Designing an antibody against a bacterial DUF433 protein

The binder, an antibody Fv, covers a largely helical surface of a bacterial DUF433 domain-containing protein, where nonpolar side chains lie among polar and acidic ones.

Target sequence: MNMNPIIKHISVNPNVCFGKPCIHGTRIWVSLILDFLANGTTIQEILEEYPQLSMEDIYAVFAYGAEMSRQRYVELPFEVVA

Starting design: VH: QVQLVQSGAEVKKPGSSVKVSCKASGGSISYQPVSWVRQAPGQGLEWMGWILSAYDMDNYAQKFQGRVIITADESSNTAYMELNSLKSEDTAVYYCAKAQNLGGNPFLPSLDLLFPIWGQGTMVTVSS VL: DIVLTQTPLSLPVSLGDQASISCRSSQSLLRSNGKNYLHWYLQKPGQSPKLLIYKASNRLSGVPDRFSGSGSGTDFTLKISRVEAEDLGVYFCSQADRSGTITFGAGTKLELK

The two are predicted to dock like this:
């Protein structure tokens, strides 16, 4: 059984992220991280600015982007915040 | 060349609310932060908050938390600042200011919170 | 919140003078990339603030080279080598912390004697 690392780090939460992929437990959209990287922001700079993020979260963002570029279906966990 | 044009001056009574608009031309307001900064007569600059609307992010100064609502309408390329429960000490010029990535792609976000682009200011007077 | 303390609050000058304005931060503004995240704005009478210097020492395009910024960590200086009439107004330093909270110094009024 394959445990997809994206599922551990990326989720959707309609109350926080309006159904957009976010880093689990945060309000930080996956697309923001990708756009920072596309604009030349380094991973180190991102992790320093957002100390709630880990290197594993960044790896999950890359894995998500790779899966989306393959036009593959990525099921994301629904996160419920109490 | 990005320009920010704000709505006109307003006179308000204490206890009421004001909503100031900030319309951009020559570039999108969505992918870089738009800040609201106020200046009481003869006083310095006071940051109120910013919005980064393409990513549903915002940040408010603690002093204004709960009284200010900063929003954006991407279809009209317009940011808004609403200040509730107005008091006489809220009499000020209200500026919007847009961030810009000075060293990179101007259509993508950066971590820089520096503001080369300012609106003309909106005077809000609160008096009985 | 990071406090920025500007000195002096008022700086009377004659045209042609050198002017020097200090900004001190309650915490270091030096990031791990070696850059200092301190910015300088000028507000001329009746106008909106204008960005002059970003990241301590970088002049915005169109800003005359008589303006220079320097400093690191907690201590920063804006210098004007030869003051001209168009340089009169209030100078503000500004920073954003890692939570995205922005603060300004109280301002330094550059005015004629």

All structures and binding outcomes here are computed, and none is an experimental finding. Numbering is sequential along each chain. Binder residues are marked heavy or light, and the others belong to the target. Each trial is compared with the baseline, the best design so far.

Trial 1. Heavy Asp56, in CDR-H2, lies against Phe18 and Trp29 and forms a salt bridge with Arg27; light Tyr37 has no steady contact. Does heavy D56G/light Y37H make the binder less effective?

Prediction: No, more effective, and both edits enter the baseline. Heavy Gly56 only grazes the target and light His37 makes no lasting contact, but light Arg31 and Ser32 gain contacts with Glu49 and Glu48, respectively. The binder may settle differently, offsetting the lost salt bridge.

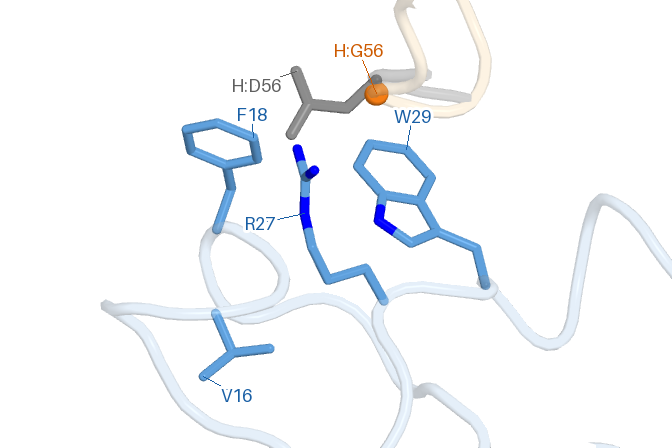
Heavy D56G, with the old side chain gray, the new orange, and target Phe18, Arg27 and Trp29 blue. In every panel, a dashed line is a polar contact in that particular model; a bond that most other predictions lack is treated as absent in the text.

Trial 2. Heavy Leu111, in CDR-H3, nestles against Phe36, Thr41, Glu45 and Glu49; light Asn33 hydrogen-bonds to Glu45. Is binding increased, decreased or unchanged by heavy L111N/light N33Y?

Prediction: Greatly decreased, so neither edit stays. No reliable bound arrangement emerges. Polar asparagine may suit Phe36 poorly, or tyrosine may crowd Glu45.

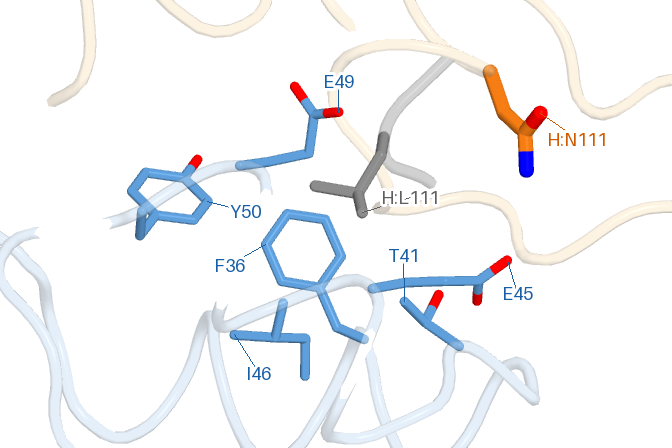
Heavy L111N, overlaid on the earlier pose, near target Phe36 and Thr41.

Trial 3. Heavy Asn101 and the backbone of heavy Pro109 hydrogen-bond to Asn39, and the proline touches Leu32, Asp35 and Phe36. Does heavy N101V/P109L lose or gain affinity?

Prediction: It loses a great deal, and the baseline stands. The variant cannot be placed confidently. Valine cannot make the side-chain hydrogen bond, and losing proline may loosen CDR-H3.

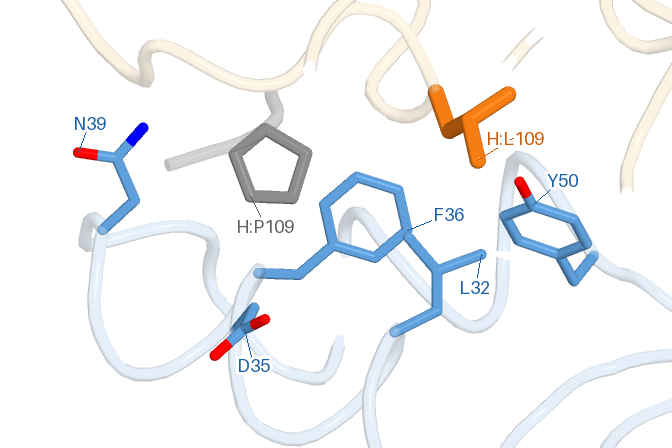
Heavy P109L, overlaid on the earlier pose, near target Leu32, Phe36 and Asn39.

Trial 4. Heavy Phe107 has no steady contact, while heavy Leu111 covers the Phe36 patch. If we introduce heavy F107Y/L111I, does binding go down?

Prediction: No, it goes up, and both edits are kept. Heavy Ile111 trades Glu45 for Ile46 and Tyr50, while heavy Tyr107 finds no stable partner. Isoleucine's branching may fit this nonpolar patch better, though its effect is not isolated.

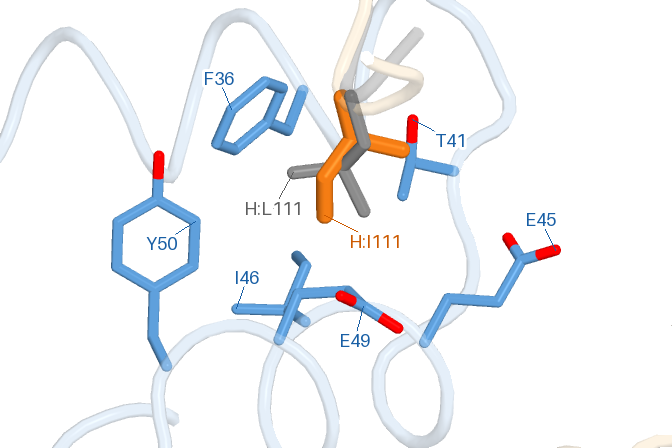
Heavy L111I beside target Phe36, Ile46 and Tyr50.

Trial 5. Heavy Tyr55 rests on Ser31 and Leu32 and hydrogen-bonds to Asp35; light Arg31, in CDR-L1, touches Glu48 and pairs with Glu49. Does heavy Y55F/light R31S retain, exceed or fall short of baseline binding?

Prediction: It falls far short and is dropped. No dependable complex is found. The edits remove a hydroxyl and a positive charge, each serving an acidic partner, and either loss could matter.

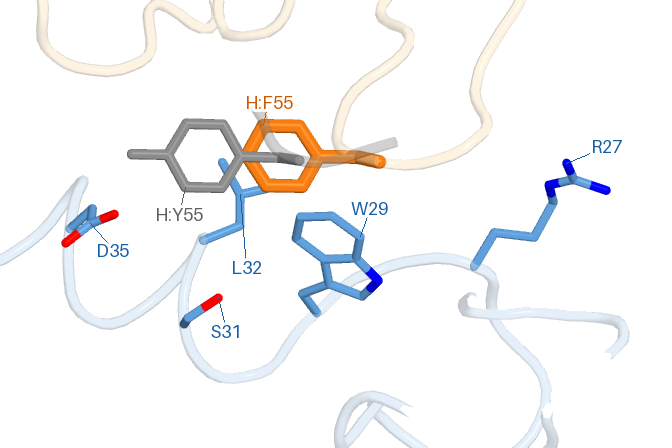
Heavy Y55F beside target Ser31, Leu32 and Asp35.

Trial 6. Heavy Ile111 reaches Ile46 and Tyr50, and light Arg31 pairs with Glu49. True or false: heavy I111L/light R31N binds less tightly than the baseline?

Prediction: True, so the baseline stays. Leucine returns to its earlier contacts, light Asn31 disengages, and Glu48 loses bonds to light Ser32 and Arg98. Poorer packing and weaker charge pairing may both contribute.

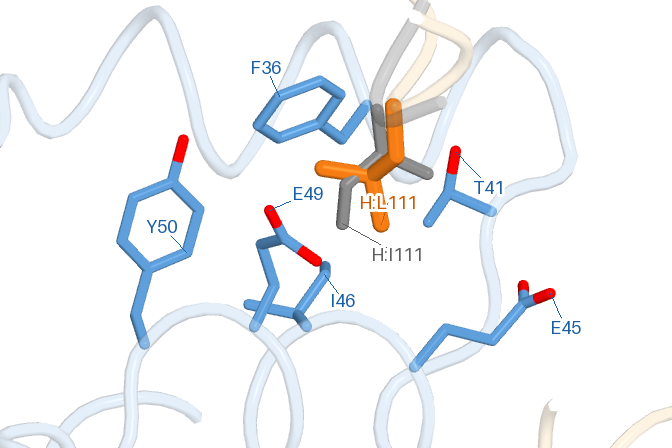
Heavy I111L among target Phe36, Glu45, Ile46 and Tyr50.

Trial 7. Heavy Ala54 just brushes Trp29; light Gly100, in CDR-L3, has no steady contact. Does heavy A54G/light G100K make the binder less effective?

Prediction: No, more effective, and both edits carry forward. Light Lys100 forms a salt bridge with Glu49, hydrogen-bonds to its backbone and lies against Tyr50. Heavy Gly54 still skims Trp29, which heavy Tyr55 now contacts. Lysine plausibly complements the acidic patch, though glycine may also help by making room.

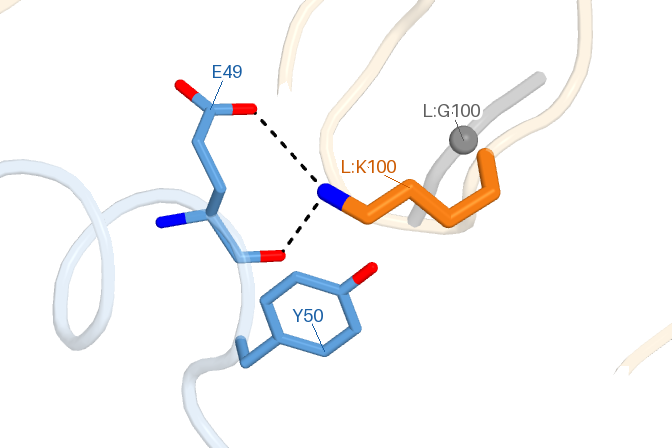
Light G100K beside target Glu49 and Tyr50.

Trial 8. Heavy Tyr55 spans Trp29, Ser31, Leu32 and Asp35; heavy Asn105 bonds to Asn39 through its backbone. Is binding increased, decreased or unchanged by heavy Y55P/N105S?

Prediction: Sharply decreased, and the pair is discarded. Heavy Ser105 preserves the backbone bond. Heavy Pro55 gains a backbone bond to Trp29 but gives up Ser31 and Asp35, the likelier source of the loss.

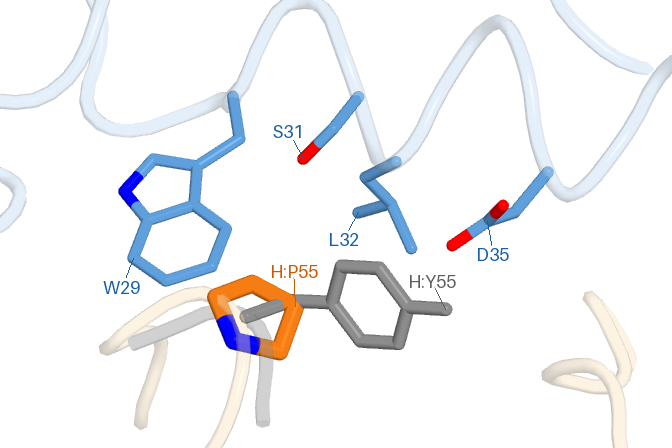
Heavy Y55P near target Trp29, Leu32 and Asp35.

Trial 9. Heavy Pro106 has no steady contact; light Arg98 holds Glu48 by a salt bridge and a hydrogen bond. Does heavy P106G/light R98N lose or gain affinity?

Prediction: Neither, to any clear degree, so the baseline remains. Light Asn98 shifts to Glu49 and Pro51, perhaps making up for the lost bonds.

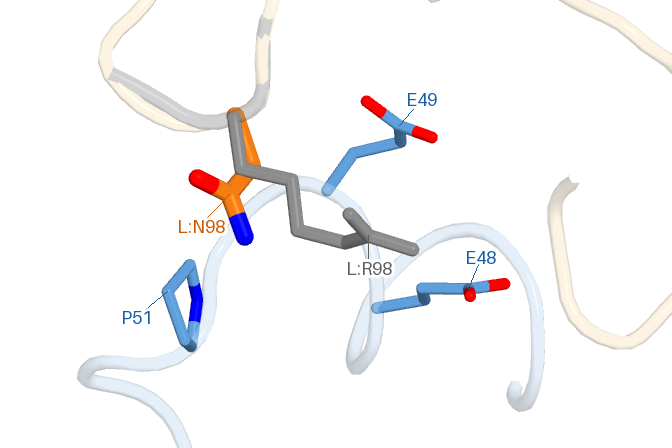
Light R98N beside target Glu48, Glu49 and Pro51.

Trial 10. Light Gly34 lacks a regular target partner, while light Arg98 pairs with Glu48. If we introduce light G34R/R98N, does binding go down?

Prediction: No, it holds about steady, and neither edit is adopted. Light Asn98 again meets Glu49 and Pro51, and light Arg34 forms no lasting contact. This salt bridge to Glu48 appears replaceable.

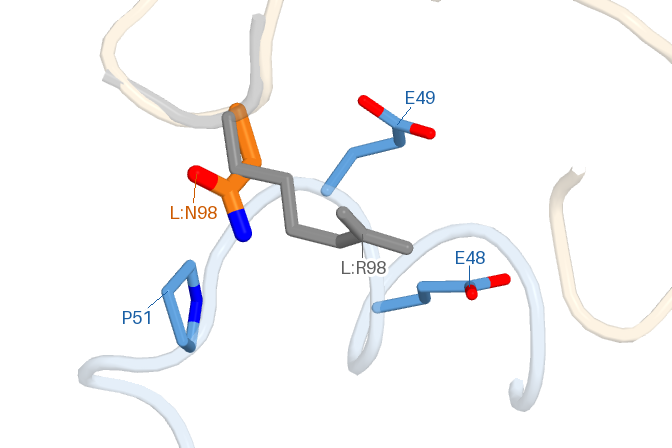
Light R98N with target Glu48, Glu49 and Pro51.

Trial 11. Heavy Met57 grazes Arg27, Leu32 and Tyr50; heavy Pro109 contacts Leu32, Asp35, Phe36 and Asn39. Does heavy M57Q/P109Y retain, exceed or fall short of baseline binding?

Prediction: It falls short and is set aside. Heavy Tyr109 keeps only Phe36. Heavy Gln57 and Asp58 gain bonds to Arg27, which apparently cannot replace proline's compact fit against the helix.

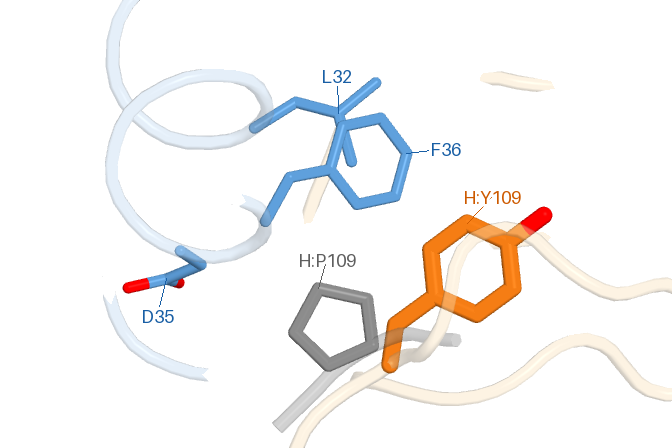
Heavy P109Y beside target Leu32, Asp35 and Phe36.

Trial 12. Light Asn33 hydrogen-bonds to Glu45, and light His37 scarcely reaches Glu49. True or false: light N33M/H37K binds less tightly than the baseline?

Prediction: False; binding is roughly equal, and the baseline is unchanged. Light Met33 lets go of Glu45. Light Lys37 gains a salt bridge to Glu49 as light Arg31 loses its own, suggesting that one charge substitutes for another.

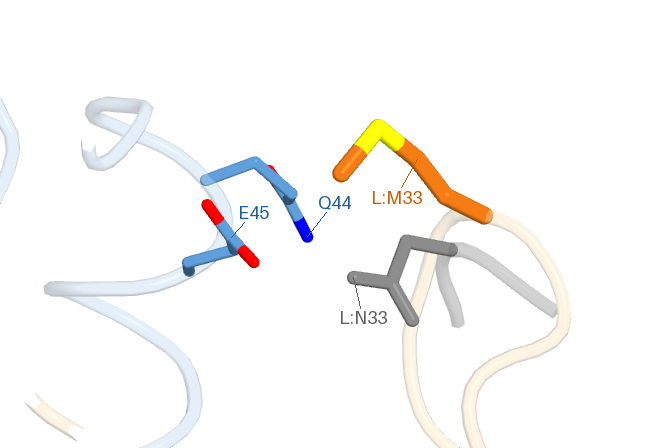
Light N33M near target Gln44 and Glu45.

Trial 13. Heavy Tyr55 stretches from Trp29 to Asp35, and light Arg98 engages Glu48. Does heavy Y55T/light R98S make the binder less effective?

Prediction: Yes, far less effective, so neither edit is kept. Heavy Thr55 reaches only Trp29, light Ser98 makes glancing contacts, and heavy Pro109 loses its Asn39 bond. Since light Arg98 seems replaceable, the missing tyrosine is the stronger suspect.

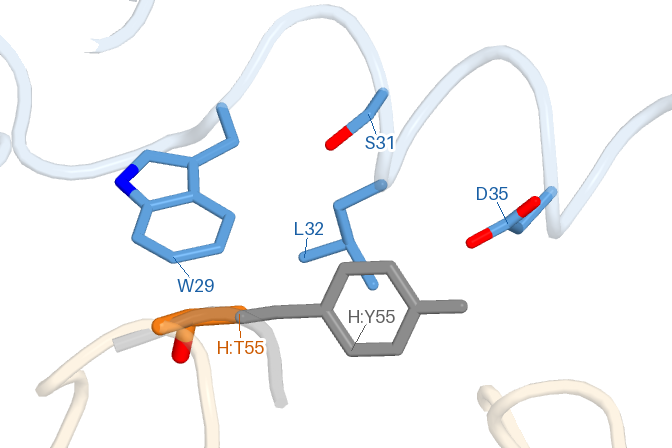
Heavy Y55T beside target Trp29, Leu32 and Asp35.

Trial 14. Light Ser32 hydrogen-bonds to Gln44 and Glu48, and light Arg98 also holds Glu48. Is binding increased, decreased or unchanged by light S32N/R98Y?

Prediction: Essentially unchanged, and the baseline stands. Both new residues touch Glu48 and hydrogen-bond to it, so neutral polar groups may serve here in place of a charge.

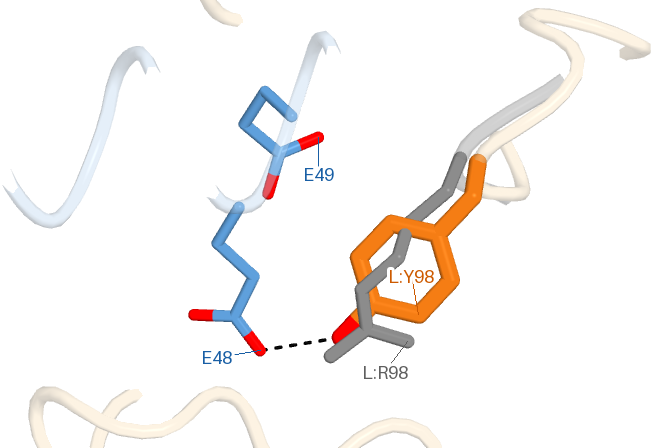
Light R98Y beside target Glu48 and Glu49.

Trial 15. Heavy Tyr55 covers Trp29, Ser31, Leu32 and Asp35; heavy Leu108 leans on Asp35, Ala38 and Asn39. Does heavy Y55W/L108V lose or gain affinity?

Prediction: It loses affinity and is not kept. Tryptophan preserves the Asp35 hydrogen bond but misses Ser31, valine misses Ala38, and heavy Pro109 loses Asp35 and Asn39. The larger ring or the shorter valine may unsettle CDR-H3.

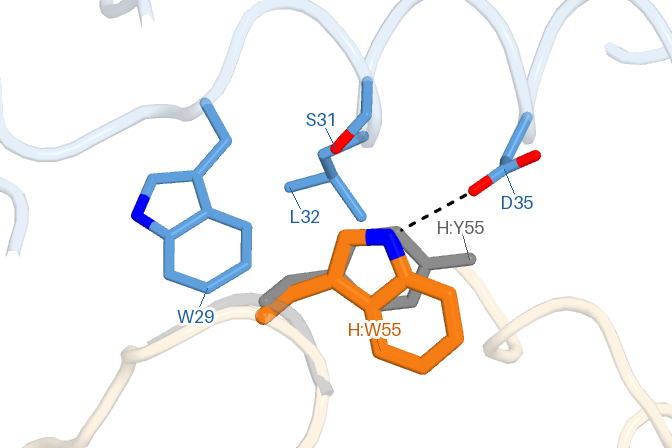
Heavy Y55W near target Trp29, Ser31 and Asp35.

The best design comes from trial 7 and carries heavy A54G/D56G/F107Y/L111I and light Y37H/G100K. It is predicted to bind far better than the start, with moderate confidence in the modelled interface.

Final design: VH: QVQLVQSGAEVKKPGSSVKVSCKASGGSISYQPVSWVRQAPGQGLEWMGWILSGYGMDNYAQKFQGRVIITADESSNTAYMELNSLKSEDTAVYYCAKAQNLGGNPYLPSIDLLFPIWGQGTMVTVSS VL: DIVLTQTPLSLPVSLGDQASISCRSSQSLLRSNGKNHLHWYLQKPGQSPKLLIYKASNRLSGVPDRFSGSGSGTDFTLKISRVEAEDLGVYFCSQADRSKTITFGAGTKLELK

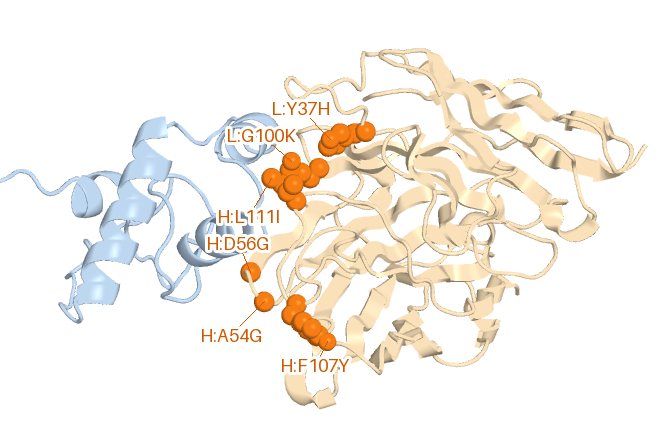
The final complex, target pale blue and binder pale orange, with side chains that differ from the start as orange spheres.

The predictions favor a heavy chain that fits closely against the target's helices. Heavy position 55 prefers tyrosine, with a ring for packing and a hydroxyl for Asp35. Every variant replacing it fares worse, though each has a second edit, and the one preserving the Asp35 bond suffers least. In CDR-H3, the favored set is heavy Leu108, Pro109 and Ile111 for nonpolar packing, with heavy Asn101 and the loop backbone bonding to Asn39.

On the light chain, the predictions favor positive side chains facing Glu49, as light Arg31 and Lys100 provide, and hydrogen-bonding partners for Glu48. Light positions 32 and 98 tolerate some neutral polar replacements. The paired edits argue against bulky substitutes for heavy Pro109, a polar residue at heavy position 111, and removing the charge of light Arg31 without supplying another nearby.